# Nanobody recognition of a Photobacterium ASCH domain

The target is an ASCH domain-containing protein from Photobacterium.

Target sequence: MLKMAIIDLLFLSRFEEDILAGKKTITIRDEADSHYEVGSRVNGVIYEESRVFCQLDITGVEPVSIDALNQSHAERENMPLSVLKDVLEEIYPKTRDLYVVSFQLVAK

Starting nanobody, numbered sequentially along its chain: QLQLVESGGGLVQAGGSLRLSCTASGFTKYMGWFRQGPGKEREFVASILSKSGLSYYADSVKGRFTISRDNAKNTLYLQMNSLKSEDTAVYYCAASERISLSKGPGYDYWGKGTRVTVSS

The predicted pose of the binder on its target:
Amino acid sequence: MLKMAIIDLLFLSRFEEDILAGKKTITIRDEADSHYEVGSRVNGVIYEESRVFCQLDITGVEPVSIDALNQSHAERENMPLSVLKDVLEEIYPKTRDLYVVSFQLVAK
Amino acid sequence: QLQLVESGGGLVQAGGSLRLSCTASGFTKYMGWFRQGPGKEREFVASILSKSGLSYYADSVKGRFTISRDNAKNTLYLQMNSLKSEDTAVYYCAASERISLSKGPGYDYWGKGTRVTVSS
Repeated sequence: MLKMAIIDLLFLSRFEEDILAGKKTITIRDEADSHYEVGSRVNGVIYEESRVFCQLDITGVEPVSIDALNQSHAERENMPLSVLKDVLEEIYPKTRDLYVVSFQLVAK
Repeated sequence: QLQLVESGGGLVQAGGSLRLSCTASGFTKYMGWFRQGPGKEREFVASILSKSGLSYYADSVKGRFTISRDNAKNTLYLQMNSLKSEDTAVYYCAASERISLSKGPGYDYWGKGTRVTVSS
């Protein structure tokens, strides 16, 4: 069966608990992984396990320079700003232009 | 091209400890441990980002196992404490040259595994 209308949004497994607890409400992606439609519903999927763990409503997609990330982004990612920048540099090396993908956990 | 060689498996009594090693022939950005017990599917154990050291553990091993990496030696470790009989499995080292959140997980390289047997 083909799932034509449902898109997967992948997360490293360490973020599952934070997303389910509502502590992480954004994810920061490169351009290739920024083409989410605001207002759409996506599956939250654990990267390492290929396991759907929730559904999320996309509430925004906004460009950001990695140099312009601030404490508001860090709070919504639920990590210190310096750690956030280090993780992004490791995942997206030499990438300065990123996208803030905002989402809301879908209640059952 | 990248080769992963696990070592450190063996027989250990319940409650004991064991340290697994995985030597990589080159640098990798994302590494992890998986295990496959008798008659079971392979399952995730732990993973680590090579530079930041950001790590994650399966619930079944959290608090008992510690993943770490020595980047100078291209070696991944799994310290396993308070071992239980249900930890008996072949443990596999896995690695990916890149993290591709848009395409999903692809562990590009796998070791041949090292056997851990926990006796009661």

All structures and outcomes here come from comparing computer predictions, and none is measured.

## The surface around target Arg14 and Glu48

Y56I replaces binder Tyr56, which rests against target Ser13 and Arg14. The mutant ranks worse than the starting design, which remains the template, the best design so far. No reliable binding mode emerges, so the contacts cannot explain the loss.

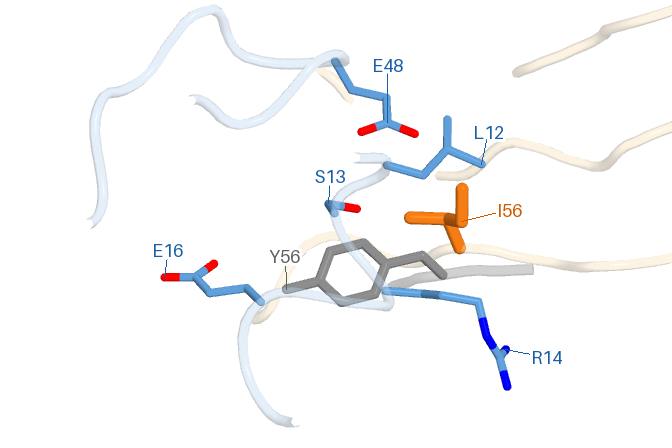
Y56I near target Ser13 and Arg14, with the old side chain in gray, the new one in orange and target residues in blue. Throughout, dashed lines are the polar contacts of just the one model drawn; only those that persist from model to model count as bonds in the text.

S47K/S102N changes binder Ser47, which grazes target Ser13 and Glu48, and binder Ser102, which meets target Asp33. The pair is predicted to impair binding and is dropped. The complex cannot be modelled with confidence. Lysine may be too long for its site, but either mutation could be responsible.

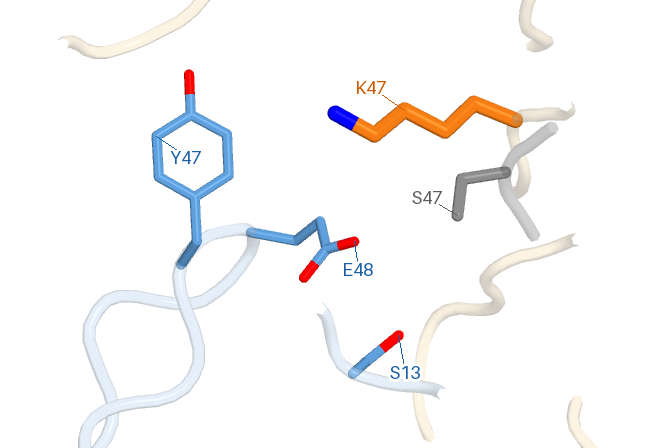
S47K beside target Ser13, Tyr47 and Glu48.

Y30A/S102G alters the same Ser102 along with binder Tyr30, which lies against target Leu12, Tyr47 and Glu48 and hydrogen-bonds to the glutamate. The result is a predicted loss, and the template stands. The nanobody's placement becomes uncertain. Removing a well-connected ring is a plausible cause, though the glycine may contribute.

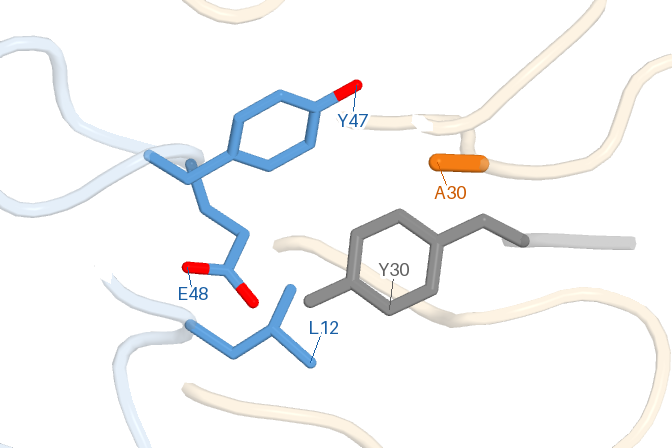
Y30A with target Leu12, Tyr47 and Glu48.

## The helix end at target Glu90

In K29Q, the residue replaced is binder Lys29, which only brushes target Glu90 and Pro93. Predicted affinity rises sharply, and the mutant becomes the template. Gln29 hydrogen-bonds to the backbone of target Glu90. Elsewhere, binder Phe34 and Leu49 gain contacts with target Glu48 and Val87, respectively, and binder Ser96 hydrogen-bonds to target Tyr47. Carbonyls near the end of a helix often lack partners, and the shorter, neutral glutamine probably satisfies one while letting the wider interface settle.

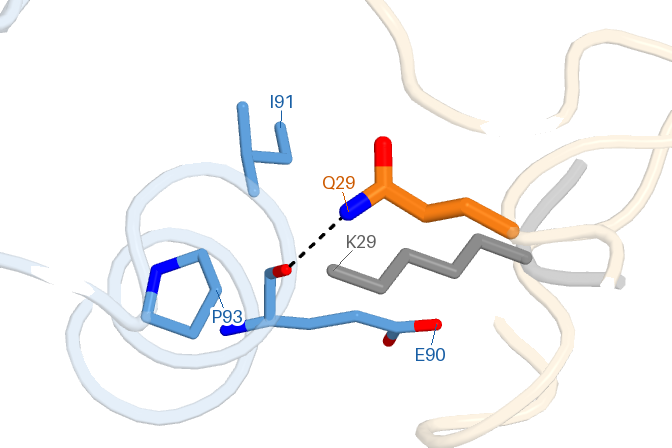
K29Q next to target Glu90, Ile91 and Pro93.

## The patch around target Tyr47 and its flanks

L101F puts a ring in place of binder Leu101, which touches target Leu10, Arg29 and Tyr47. The mutation is predicted to improve binding and is carried forward. Phe101 keeps those partners and adds target Leu12 and Asp33. Binder Gln29 also gains a hydrogen bond to the backbone of target Ile91, and binder Ser102 reaches target Ala32. The broader side chain likely fills this largely nonpolar patch more completely.

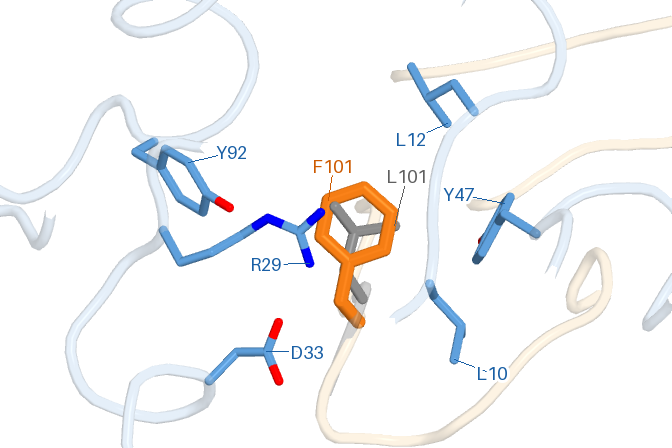
L101F among target Leu10, Leu12, Arg29, Asp33 and Tyr47.

Binder Tyr107 leans on target Glu48, and Y107D exchanges it for a short acid. This is predicted to be damaging and is not kept. Asp107 finds no lasting partner, binder Gly106 loses its backbone hydrogen bond with target Tyr47, and binder Phe44 and Pro105 part from target Glu48 and Leu10, respectively. The ring may brace its loop, while a carboxylate would be a poor neighbour for the target's glutamate.

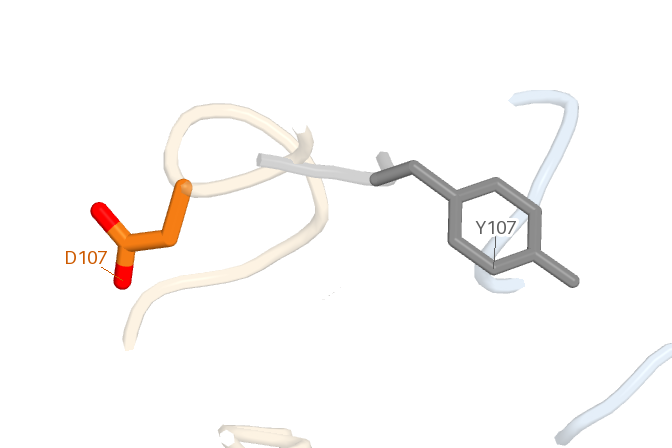
Y107D, with the old binder laid onto the new pose and no target residue drawn.

S52M/R98A replaces binder Ser52, whose backbone and hydroxyl both hydrogen-bond to target Glu90, and binder Arg98, which sits near the like charge of target Lys94. The pair is predicted to be tolerated, ranking about level, so the template is unchanged. Met52 keeps the backbone bond and lies against target Asp86 and Val87, while Ala98 makes no persistent contact. Added packing or reduced repulsion may offset the missing hydroxyl.

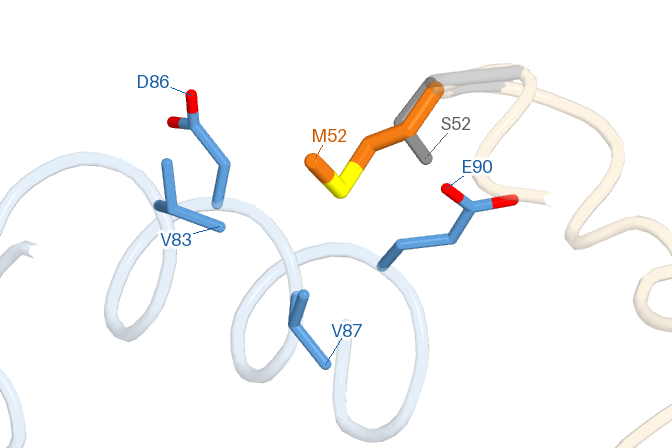
S52M alongside target Val83, Asp86, Val87 and Glu90.

L49H/P105W changes binder Leu49, in contact with target Val87 and Glu90, and binder Pro105, in contact with target Leu10, Tyr47 and Ser50. The mutant ranks far worse and is set aside. It yields no dependable model of the complex. A polar histidine may suit the valine poorly, or tryptophan may crowd a site that fits proline, but the effects cannot be separated.

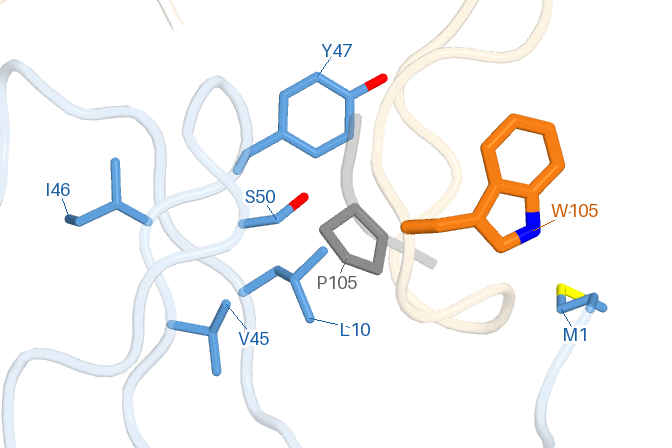
P105W with target Leu10, Val45, Tyr47 and Ser50.

S52A/S102E removes the binder Ser52 hydroxyl that bonds to target Glu90 and puts an acid at binder Ser102, which touches target Ala32 and Asp33. Predicted binding is essentially unchanged, and the template stays. Ala52 retains the backbone bond, and Glu102 still meets Ala32 but approaches the like charge of target Asp30. Binder Pro105 gains contact with target Val45, while binder Gln29 loses its bond to target Ile91. Neither serine side chain appears essential here.

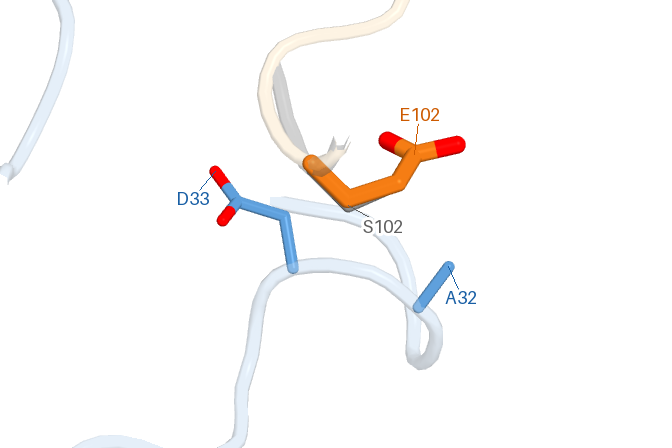
S102E beside target Ala32 and Asp33.

G106W adds a bulky side chain to binder Gly106, which shares a backbone-to-backbone hydrogen bond with target Tyr47. Predicted affinity falls, so glycine is retained. The Trp106 backbone still bonds to Tyr47, and the contacts offer little explanation. The loop may depend on the small size or conformational freedom of glycine.

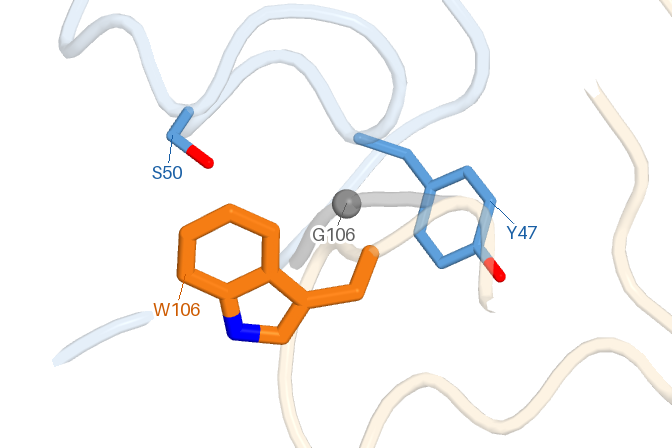
G106W near target Tyr47 and Ser50.

L54F/S96G enlarges binder Leu54, which rests on target Arg14, and strips binder Ser96 of the hydroxyl that bonds to target Tyr47. A large predicted loss follows, and neither mutation is kept. Phe54 touches target Arg14, Val83 and Val87, whereas Gly96 has no stable contact. Other contacts form, including binder Tyr56 with target Leu12 and Glu48, but binder Tyr30 loses its packing on that leucine and its bond to that glutamate. The bond from binder Gln29 to target Ile91 also goes. The new contacts apparently fail to replace the old ones, though which mutation drives the rearrangement is unclear.

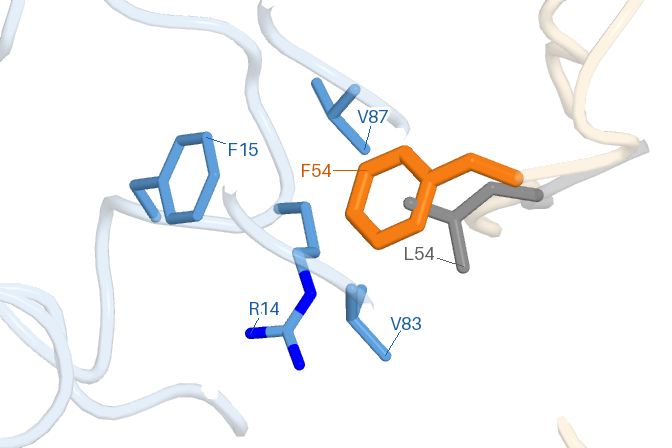
L54F among target Arg14, Phe15, Val83 and Val87.

F101L/G106E returns binder Phe101, which spans target Leu10, Leu12, Arg29, Asp33 and Tyr47, to leucine, and replaces binder Gly106, the backbone partner of that tyrosine. The combination is predicted to impair binding severely and is discarded. Leu101 no longer reaches Leu10 or Asp33, and Glu106 merely skims Tyr47. Hydrogen bonds from binder Gln29, Ser55 and Ser96 to target Ile91, Arg14 and Tyr47, respectively, also disappear. Both mutations probably contribute, since leucine alone ranks below phenylalanine and the backbone bond at position 106 is now absent.

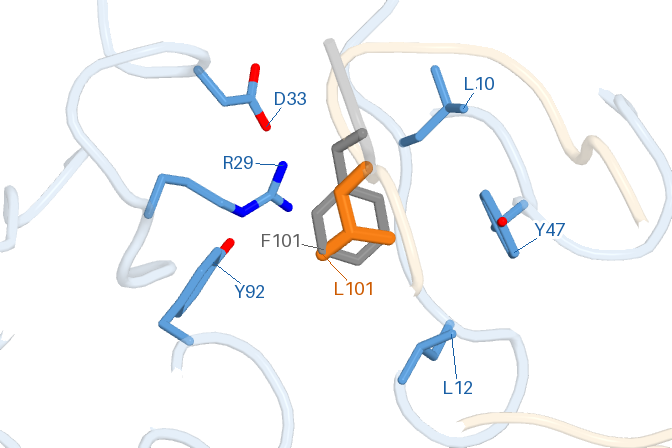
F101L with target Leu10, Leu12, Arg29, Asp33 and Tyr47.

Y30L substitutes an aliphatic side chain for binder Tyr30, which contacts target Leu12, Tyr47 and Glu48 and hydrogen-bonds to the last. The mutant ranks worse, leaving tyrosine in place. Leu30 still touches Tyr47 and Glu48 but loses both Leu12 and the hydrogen bond. Binder Leu49 and Ser47 take over these two roles, yet contacts with target Arg14 and Ile91 are lost elsewhere. Tyrosine seems to suit this mixed surface by offering both a broad ring and a polar tip.

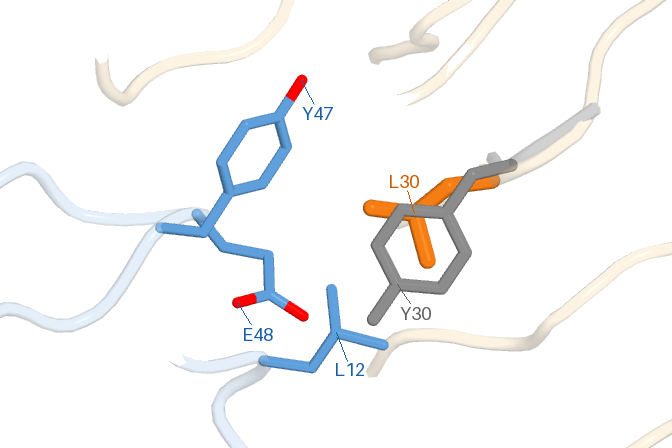
Y30L next to target Leu12, Tyr47 and Glu48.

With S96R, a long cation replaces binder Ser96, a hydrogen-bond partner of target Tyr47. The mutation is predicted to be damaging, and serine stays. Arg96 both bonds to and lies against Tyr47, but binder Gln29 and Ser55 lose their bonds to target Ile91 and Arg14, respectively. Accommodating the larger residue may shift the nanobody at the expense of contacts elsewhere.

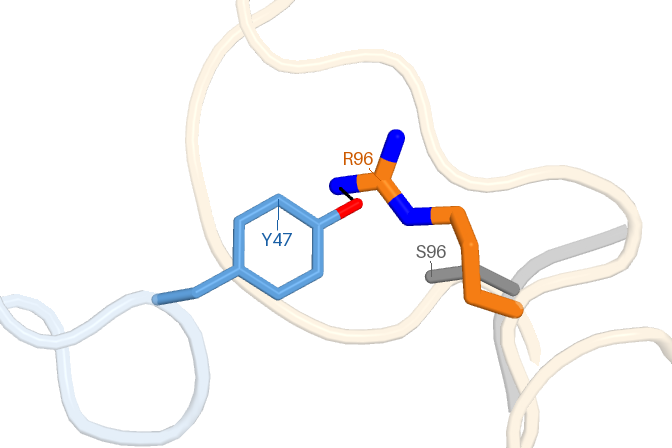
S96R beside target Tyr47.

## The rim at target Asp86, Lys94 and Arg14

S52T/Y107F adds a methyl group to binder Ser52, which bonds to target Glu90, and removes the hydroxyl from binder Tyr107, which rests on target Glu48. The pair is predicted to be advantageous and becomes the template. Thr52 keeps the backbone and side-chain bonds and adds packing against target Asp86 and Glu90, while Phe107 preserves the Glu48 contact. The added packing is a plausible source of the gain, but neither mutation is tested alone.

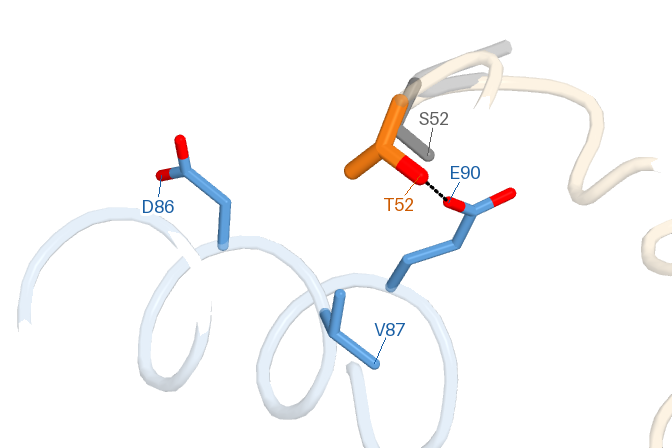
S52T alongside target Asp86, Val87 and Glu90.

R98Q neutralizes binder Arg98, whose positive charge lies close to target Lys94. Predicted affinity holds about steady, and the mutation is not adopted. Gln98 makes only glancing contact with target Pro93. Together with S52M/R98A, this suggests that the nearby like charges cost little, perhaps because water screens them.

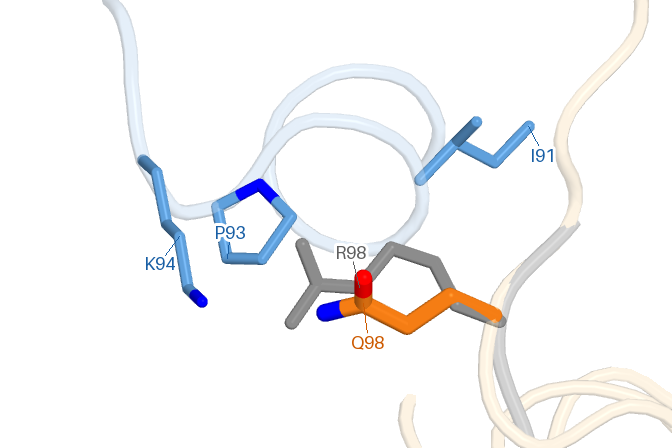
R98Q near target Ile91, Pro93 and Lys94.

Y56L places leucine where binder Tyr56 meets target Ser13 and Arg14. The outcome is a predicted loss, and the template is retained. Leu56 touches the same residues, so the contacts do not account for the difference. Since isoleucine also ranks worse here, a flat ring may lie along the arginine better than a branched side chain can.

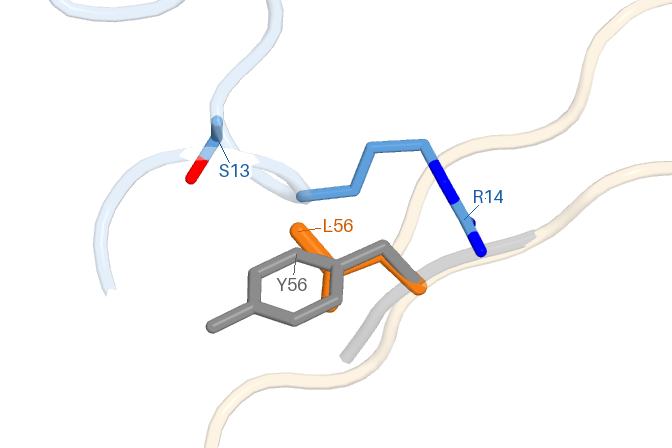
Y56L with target Ser13 and Arg14.

## The interface as a whole

The best design carries K29Q/S52T/L101F/Y107F. It ranks far better than the start, and its interface is predicted with confidence.

Final sequence: QLQLVESGGGLVQAGGSLRLSCTASGFTQYMGWFRQGPGKEREFVASILSKTGLSYYADSVKGRFTISRDNAKNTLYLQMNSLKSEDTAVYYCAASERISFSKGPGFDYWGKGTRVTVSS

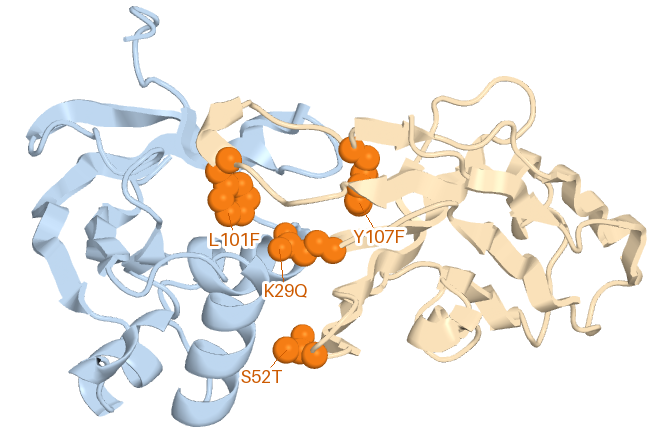
The final complex, with the target in pale blue, the binder in pale orange and the side chains that differ from the start as orange spheres.

Around target Leu10, Leu12, Tyr47 and Glu48, the predictions favor aromatic binder residues: tyrosine at 30, phenylalanine at 101 and a ring at 107, where the hydroxyl appears dispensable. Among these they favor compact residues, with Ser96 and Gly106 hydrogen-bonding to target Tyr47. Along the target helix bearing Glu90, they favor neutral hydrogen-bonding groups, above all binder Gln29. Binder position 52 keeps its backbone bond with several side chains and carries threonine in the best design. Against target Ser13 and Arg14, they favor binder Tyr56.

The predictions argue against aliphatic replacements at binder positions 30 and 56, bulk at 96 or 106, and aspartate at 107. Binder Ser47, Leu49, Leu54 and Pro105 are prudently kept, although the evidence comes only from double mutants, and removing the charge at binder position 98 brings no predicted benefit.